# Fitting a nanobody to the helices of an integrating conjugative element protein

How does a binder hold on to a surface where greasy and polar side chains lie side by side? Covering a hydrocarbon group shelters it from water, but covering an amide or a charge can cost it hydrogen bonds. This mostly helical site, on an integrating conjugative element protein from Gammaproteobacteria, poses both problems. Every structure and outcome here is computed, and none comes from an assay.

The target, possibly one domain of the protein: MIKLASFIFLSSVVIADFGSTVDLKHYIGNKQEASKPKQASIESVSKSLENKFPLNTKMNLGKVEQFEVSDKFKTLNMALISDEPAALNWLNRNYDKLKSSGAIIALIKVDTLQNYQQLNSIVTKAGLNLALLDSSIFDGEITSYPVLIQNGMVTQ

The starting nanobody: EVQLVESGGGLVQPGGSLRLSCAASGRLGVNWFMGWFRQAPGQEREFVALIHFLGGVTDYSDSAKGRFTISRDNAKNTVYLQMNSLKPEDTGVYFCAAKRLFSNSFNYWGQGTQVTVSS

In silico complex, binder last:
């Protein structure tokens, strides 16, 4: 039996990462199963996860001129990407920078659970950390991707 | 419309080395993998090595680890398999293969190049 940290019961958790915080309720798949789910099985959990896809965003795939973030995002170290070819090309071009700085790779748009699983495997093998993220946390401030949020700046 | 063409196979003595090449013609996007498979007579095709699109990450079969090195030249659209310390068990037809990131299987295959390790 696999347990996805089944001991976590929080609906919302603030995690400090490189001096930044991200509300866990925006991470899909971080929800705690009931405290002792038996074998409500791996198949049942997998089917629940598939129902959360596609993950969509109001952000646009496009060009971004650099700008300073508000205090809310000042300490984030995070890249925003999708499963789209242009975003993946950007990820590859920026690999060395993302790897050496330890940026979290936030997947804000992805069509299927299978695409997420394949991409997560590849990104993890490359020494990066992938997370699913609801991009609505950035509403009103960051409107386009792919971008790097780092050192108080949004860059592309 | 991608074509894969292998070269560099041949006859070599045990302990010798060969370098296989796989040139891709046509467009492979940035989100593709390339790898090598081999097939001995009467056997099923088996995985040898894979190079990922991101970070130059590689995977090897147990029999290839430590002896074979896969590498990639993106400017030439070419993947290489450097095979050292060759053994008679390495004899077979070596196929280059490619797949896109989200494909379930390798969809592009070369015609293969023969490698024979024999004294």
């Amino acid at each position: 039996m696999i347990k996805l940290a089944s001991f976590i019961f929080l609906s919302s958790v603030v995690i400090a990462d490189f001096g930044s915080t991200v509300d866990l309720k925006h991470y899909i798949g971080n929800k705690q199963e009931a405290s002792k789910p038996k074998q409500a099985s791996i198949e049942s959990v997998s089917k629940s996860l598939e129902n959360k896809f596609p993950l969509n965003t109001k952000m646009n795939l496009g060009k971004v001129e650099q700008f300073e973030v508000s205090d809310k995002f000042k300490t984030l170290n995070m890249a925003l990407i999708s499963d789209e070819p242009a975003a993946l090309n950007w990820l590859n071009r920026n690999y060395d920078k993302l790897k050496s700085s330890g940026a979290i790779i936030a997947l804000i748009k992805v069509d299927t659970l299978q695409n997420y699983q394949q991409l997560n495997s590849i990104v993890t093998k490359a020494g990066l950390n992938l997370a699913l993220l609801d991009s609505s946390i950035f509403d009103g401030e960051i409107t386009s991707y792919p971008v790097l949020i780092q050192n108080g700046m949004v860059t592309q | 419309e991608v074509q894969l063409v292998e070269s560099g196979g041949g006859l070599v003595q045990p302990g010798g080395s060969l370098r296989l090449s796989c040139a891709a013609s046509g467009r492979l996007g940035v989100n593709w993998f390339m790898g090598w498979f081999r097939q001995a007579p009467g056997q099923e095709r088996e995985f040898v090595a894979l190079i990922h699109f991101l970070g130059g990450v590689t995977d090897y079969s147990d029999s290839a680890k430590g002896r074979f090195t896969i590498s990639r030249d993106n400017a030439k659209n070419t993947v290489y398999l450097q095979m050292n310390s060759l053994k008679p068990e390495d004899t077979g037809v070596y196929f280059c293969a490619a797949k896109r990131l989200f494909s379930n299987s390798f969809n592009y295959w070369g015609q293969g190049t023969q490698v024979t390790v024999s004294s």

Numbering runs sequentially along each chain, with no antibody scheme. The target offers nonpolar P85, L88, L91, L119, I122, V123 and A126, aromatic Y95, the amides N89, N92, N115 and Q118, and charged D83 and K125. The nanobody meets them with all three of its binding loops, CDR1, CDR2 and CDR3. Each variant changes the binder and is compared with the running best, initially the starting design.

## L54->S

Does L54->S make this nanobody a weaker binder? Yes, much weaker in the prediction. The CDR2 leucine lies against target L91, N92, Y95, I122, V123 and A126, and with serine no reliable binding pose emerges. A small hydroxyl side chain is probably a poor cover for this largely greasy patch.

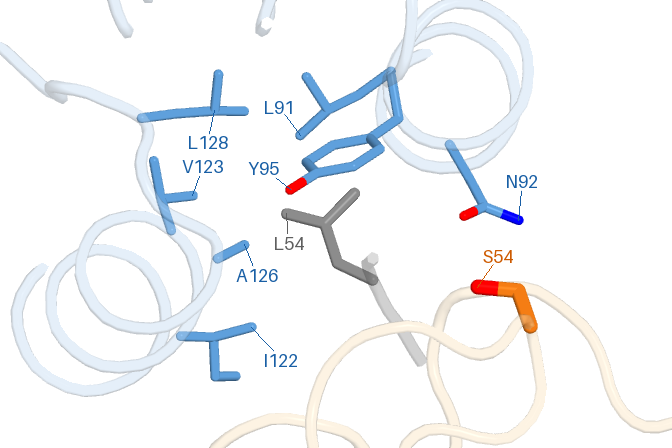
L54->S is overlaid on the earlier design's pose near target L91, Y95, I122 and V123, with the old side chain gray, the new one orange and target residues blue. Here and below, any dashes link polar atoms that lie close in one sampled model; the description keeps to bonds found in a majority of the models.

## L101->W

What's the binding outcome of L101->W? A predicted reduction. In CDR3, leucine touches target I122, while tryptophan also reaches L88 and L119, and the backbone of binder F102 gains a hydrogen bond to target Q118. These added contacts do not explain the loss, although the bulky ring may fit awkwardly.

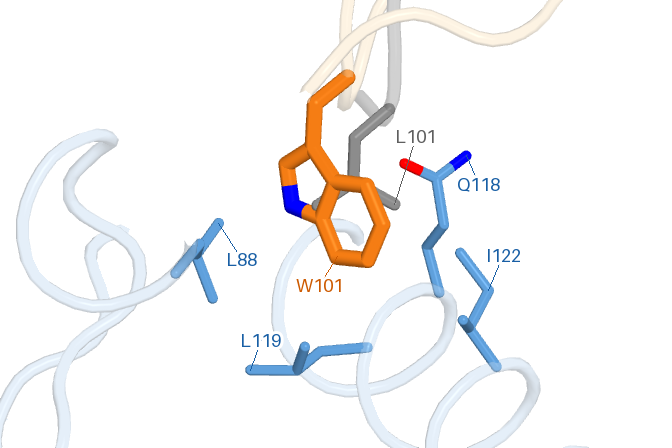
L101->W is shown with target L88, Q118, L119 and I122.

## G55->A

What does G55->A do to the interaction with the target? It is predicted to loosen it greatly. This CDR2 glycine only grazes target N92 and Y95, yet the alanine variant has no dependable pose. Such faint contacts leave the cause unclear; the added methyl may disturb the loop as it sits in this design.

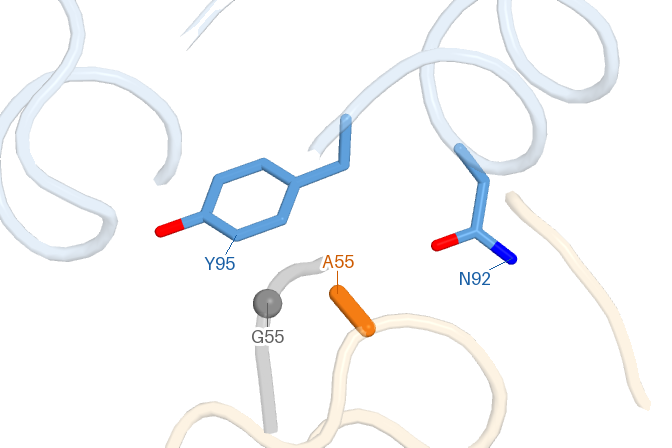
G55->A is overlaid on the earlier design's pose beside target N92 and Y95.

## F33->H

Does F33->H weaken binding? No, it is predicted to strengthen it, and the variant becomes the running best. The CDR1 phenylalanine rests on target I122, which histidine merely brushes. Elsewhere, the backbone of binder F53 gains a hydrogen bond to target N92, while binder L54 loses touch with N92 and binder L101 with I122. The smaller, more polar ring may help indirectly, by letting neighboring loops settle differently.

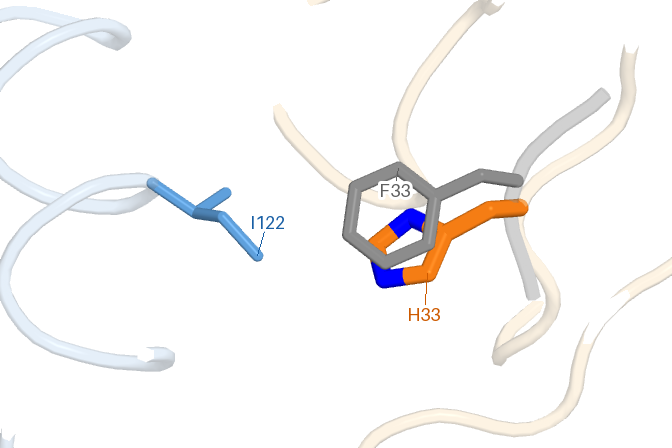
F33->H is shown beside target I122.

## F102->S

What comes of F102->S? A drop in predicted binding. The CDR3 ring spans target D83, L88, N115 and Q118, whereas serine makes no lasting contact. Binder L54 regains target N92, but the F53 backbone loses its hydrogen bond there. A broad side chain seems useful even against this rather polar part of the site.

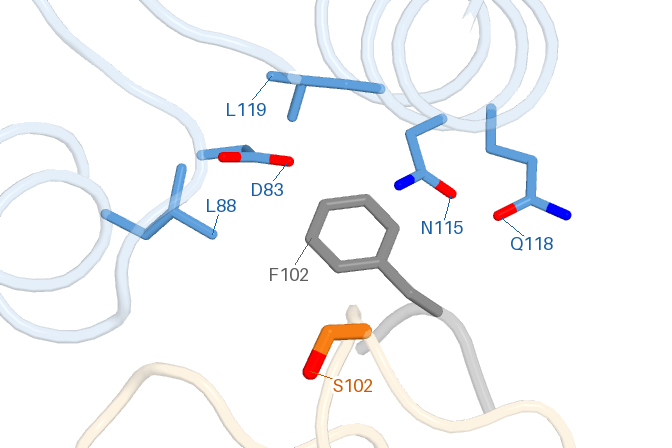
F102->S is shown with target D83, L88, N115, Q118 and L119.

## L54->G

How does L54->G affect the interaction? It loosens it sharply in the model. Leucine covers target L91, Y95, I122, V123 and A126, and without it no credible pose is found. Glycine adds no hydroxyl yet fares as serine did, so the missing hydrocarbon bulk is the likely cause of both losses.

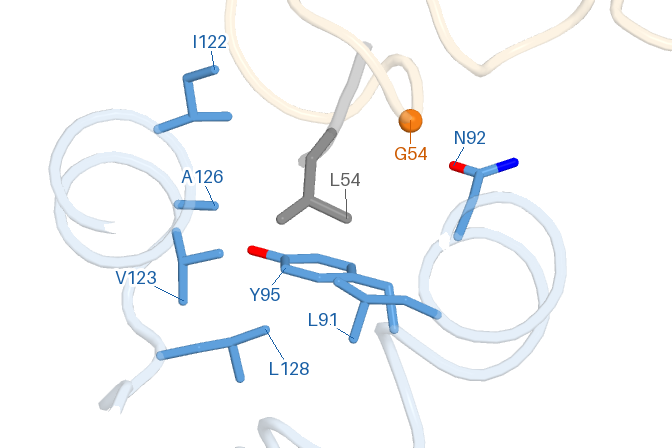
L54->G is shown with target L91, Y95, I122, V123 and A126.

## D59->L

Is the nanobody a weaker binder with D59->L? Yes, according to the prediction. The CDR2 aspartate forms a salt bridge with target K125, while leucine finds no stable partner. A hydrocarbon side chain has little to offer a charged amino group, which plausibly accounts for the decline.

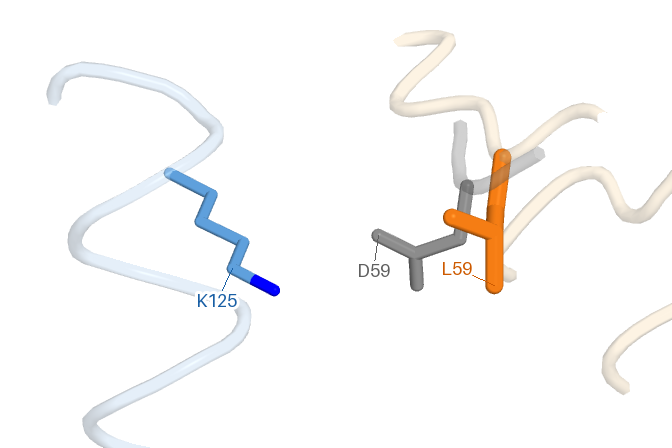
D59->L is shown beside target K125.

## H52->Y

What's the outcome of H52->Y? An improvement in computed binding, so this substitution joins H33 in the running best. Both the old and new CDR2 rings lean on target I122, so no new partner explains the gain. Tyrosine's larger face may simply cover the branched hydrocarbon better.

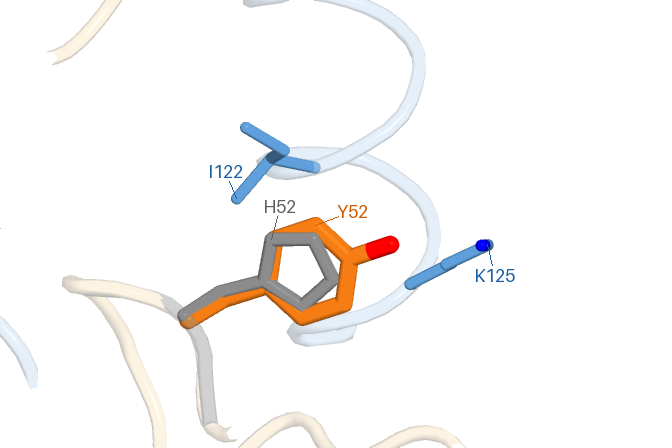
H52->Y is shown with target I122 and K125.

## G29->D

What does G29->D do to the interaction? Nothing notable; it is predicted to hold, and the running best keeps its glycine. That CDR1 residue has no persistent target contact, while aspartate reaches target N89. Touching an amide at the edge of the site may only repay the water contacts it displaces.

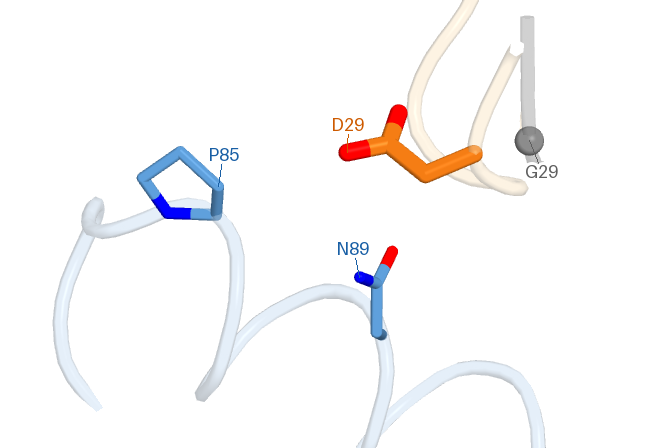
G29->D is shown with target P85 and N89.

## V57->I

Does V57->I make the binder weaker? No, predicted binding is essentially unchanged, and valine stays. In CDR2, valine meets target K125 and A126, and isoleucine extends to I122 as well. The extra carbon may add little because binder Y52 and L54 already touch I122.

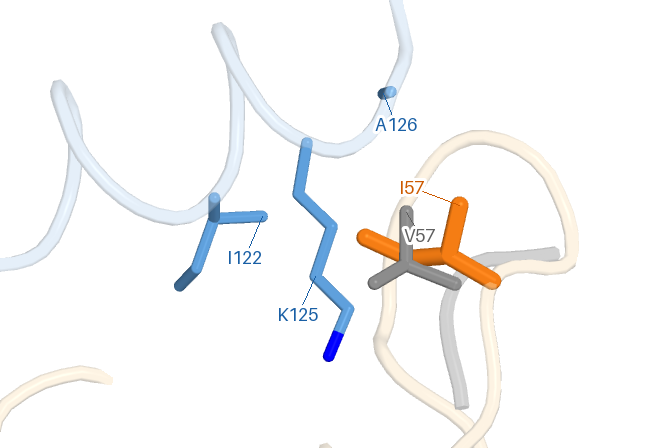
V57->I is shown with target I122, K125 and A126.

## G55->L

What's the binding outcome of G55->L? A predicted improvement, and the variant becomes the running best. Glycine only skims target Y95 and A126. Leucine nestles against L91, N92, Y95, V123 and A126, and its backbone hydrogen-bonds to N92.

Other contacts rearrange. Binder L54 gains target L88, and binder V30 trades N92 for P85 and L88. Binder N31 gives up hydrogen bonds to target N89 and the P85 backbone. Filling the greasy patch appears to outweigh those losses. The earlier alanine result therefore cannot mean that glycine is required, though that variant also lacked H33 and Y52.

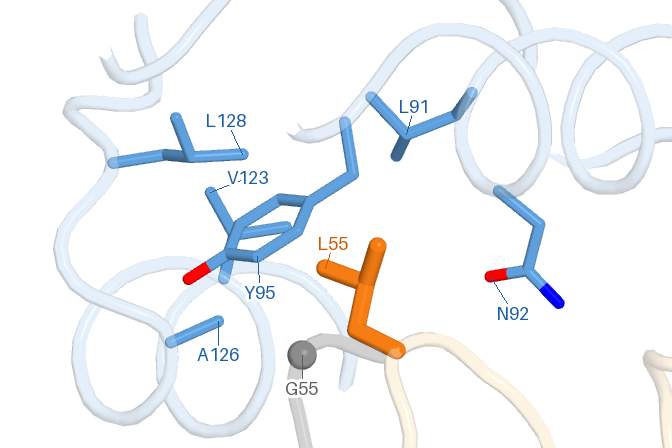
G55->L is shown with target L91, N92, Y95, V123 and A126.

## Y52->F

What does Y52->F do to the hold on the target? The modelled interaction stays about the same, and tyrosine is retained. Phenylalanine sits against target I122, as tyrosine does. The hydroxyl thus looks dispensable, suggesting that the gain over histidine comes from the larger, less polar ring.

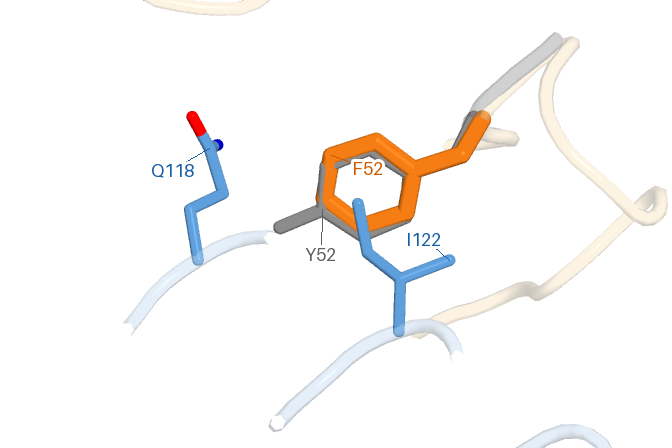
Y52->F is shown with target Q118 and I122.

## V30->I

Does V30->I weaken the binder? No, computed binding is about level, and valine remains. This CDR1 valine contacts target P85, L88 and N89. Isoleucine keeps L88 and N89 but swaps P85 for N92, and the binder F53 backbone loses its hydrogen bond to N92. Either branched hydrocarbon seems to suit the spot.

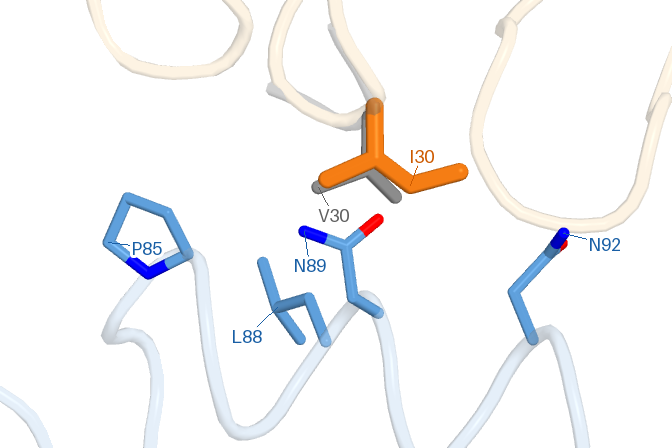
V30->I is shown with target P85, L88, N89 and N92.

## D59->Q

What follows from D59->Q? No meaningful shift in predicted binding, so aspartate stays. The salt bridge to target K125 gives way to a glancing contact from glutamine. Since leucine lowered predicted binding in an earlier design, polarity may matter more here than the charge itself.

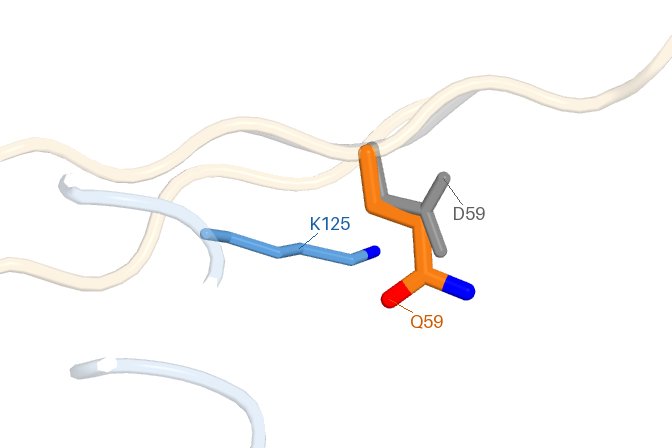
D59->Q is shown beside target K125.

## V30->R

What does V30->R do to the interaction? It loosens it in the prediction. Arginine keeps target N89 and reaches N92, but abandons valine's nonpolar partners P85 and L88. Binder F102 picks up L88, and the F53 backbone bond to target N92 disappears. Isoleucine also lost that bond and P85 without penalty, so leaving L88 or introducing a long, charged group is the likelier problem.

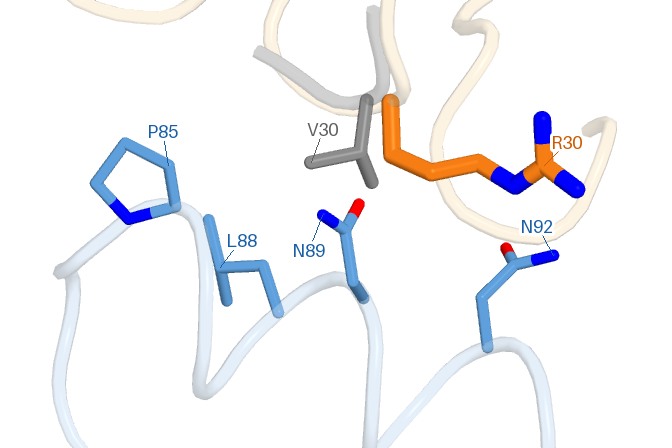
V30->R is shown with target P85, L88, N89 and N92.

## V57->T

Is binding weaker with V57->T? No, it is predicted to be much the same, and valine is kept. Both side chains touch target I122 and K125, but threonine lets go of A126 and hydrogen-bonds to the I122 backbone. In CDR3, the backbone hydrogen bond to target Q118 passes from binder L101 to F102, which also comes to rest against Q118. These exchanges appear to balance.

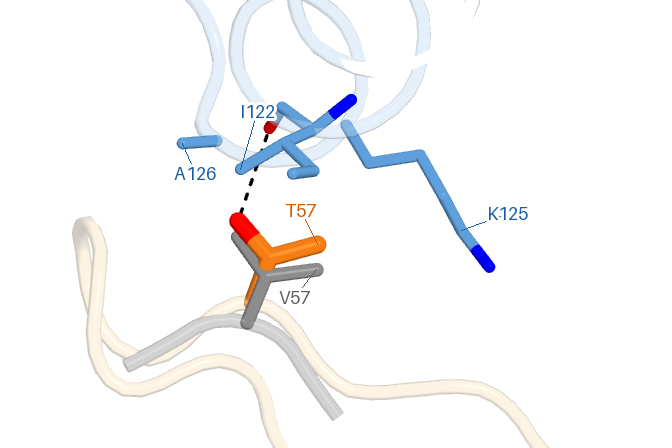
V57->T is shown with target I122, K125 and A126.

## L55->A

What's the binding outcome of L55->A? A reduction, by the model's estimate. Alanine preserves the backbone hydrogen bond to target N92 and the contact with Y95, but no longer covers L91, V123 or A126.

The pose shifts: binder V30 leaves target P85 and L88, and binder L54 leaves L88. Binder F53 moves onto target L88 and L119, and binder N31 bonds to the P85 backbone again. These gains apparently cannot replace leucine's reach into the patch.

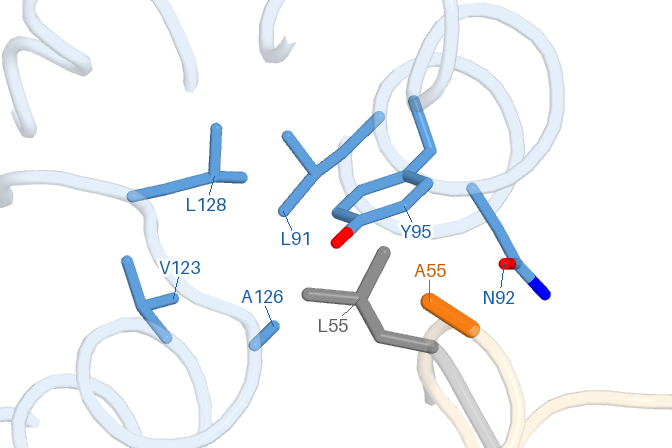
L55->A is shown with target L91, N92, Y95, V123 and A126.

## L55->Q

What does L55->Q do to the interaction? It is predicted to loosen it. Glutamine retains the backbone hydrogen bond to target N92, adds a bond to that residue's backbone, and still touches Y95. Yet it loses L91, V123 and A126, and the pose shifts, with the same gains and losses elsewhere as for alanine. Length alone seems insufficient, as this patch appears to need a nonpolar tip.

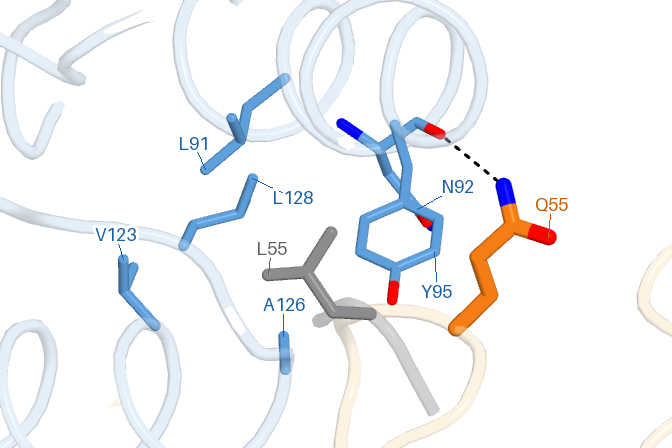
L55->Q is shown with target L91, N92, Y95, V123 and A126.

## The design with F33->H + H52->Y + G55->L

The best design overall carries these substitutions. It is predicted to bind far better than the start, and its interface is modelled with confidence.

Its sequence: EVQLVESGGGLVQPGGSLRLSCAASGRLGVNWHMGWFRQAPGQEREFVALIYFLLGVTDYSDSAKGRFTISRDNAKNTVYLQMNSLKPEDTGVYFCAAKRLFSNSFNYWGQGTQVTVSS

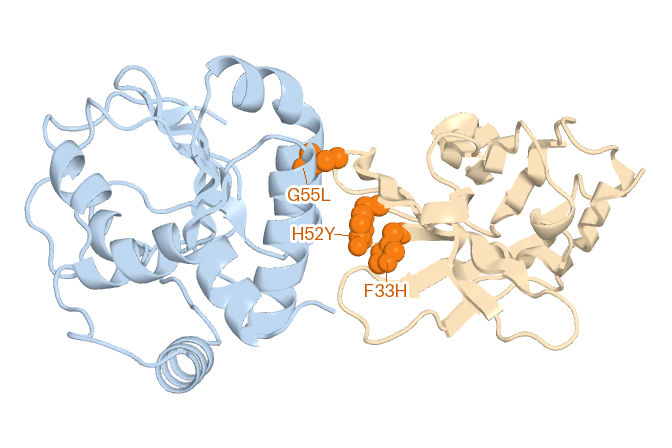
The final complex has the target in pale blue, the binder in pale orange and the side chains that differ from the start as orange spheres.

## What this target wants

The predictions favor a hydrophobic CDR2 at the center of the interface. Binder L55 covers target L91, Y95, V123 and A126, largely the patch first occupied by L54, which now lies against L88 and I122. A large aromatic ring at binder position 52, tyrosine or phenylalanine, also meets I122. The backbones of binder F53 and L55 supply hydrogen bonds to target N92.

Around that center, the models favor binder F102 against target D83, N115 and L119, and leucine over tryptophan at 101, beside target Q118. They prefer histidine to phenylalanine at binder position 33, valine or isoleucine at 30, and a polar residue at 59, facing target K125. Position 57 accepts valine, isoleucine or threonine, and 29 accepts glycine or aspartate.

The predictions argue against shrinking binder residues 54 or 102, and against alanine or glutamine at 55, arginine at 30 and leucine at 59. Extra contacts alone do not reliably improve computed binding; what seems to count most is well-fitted nonpolar cover over the target's greasy helical surface.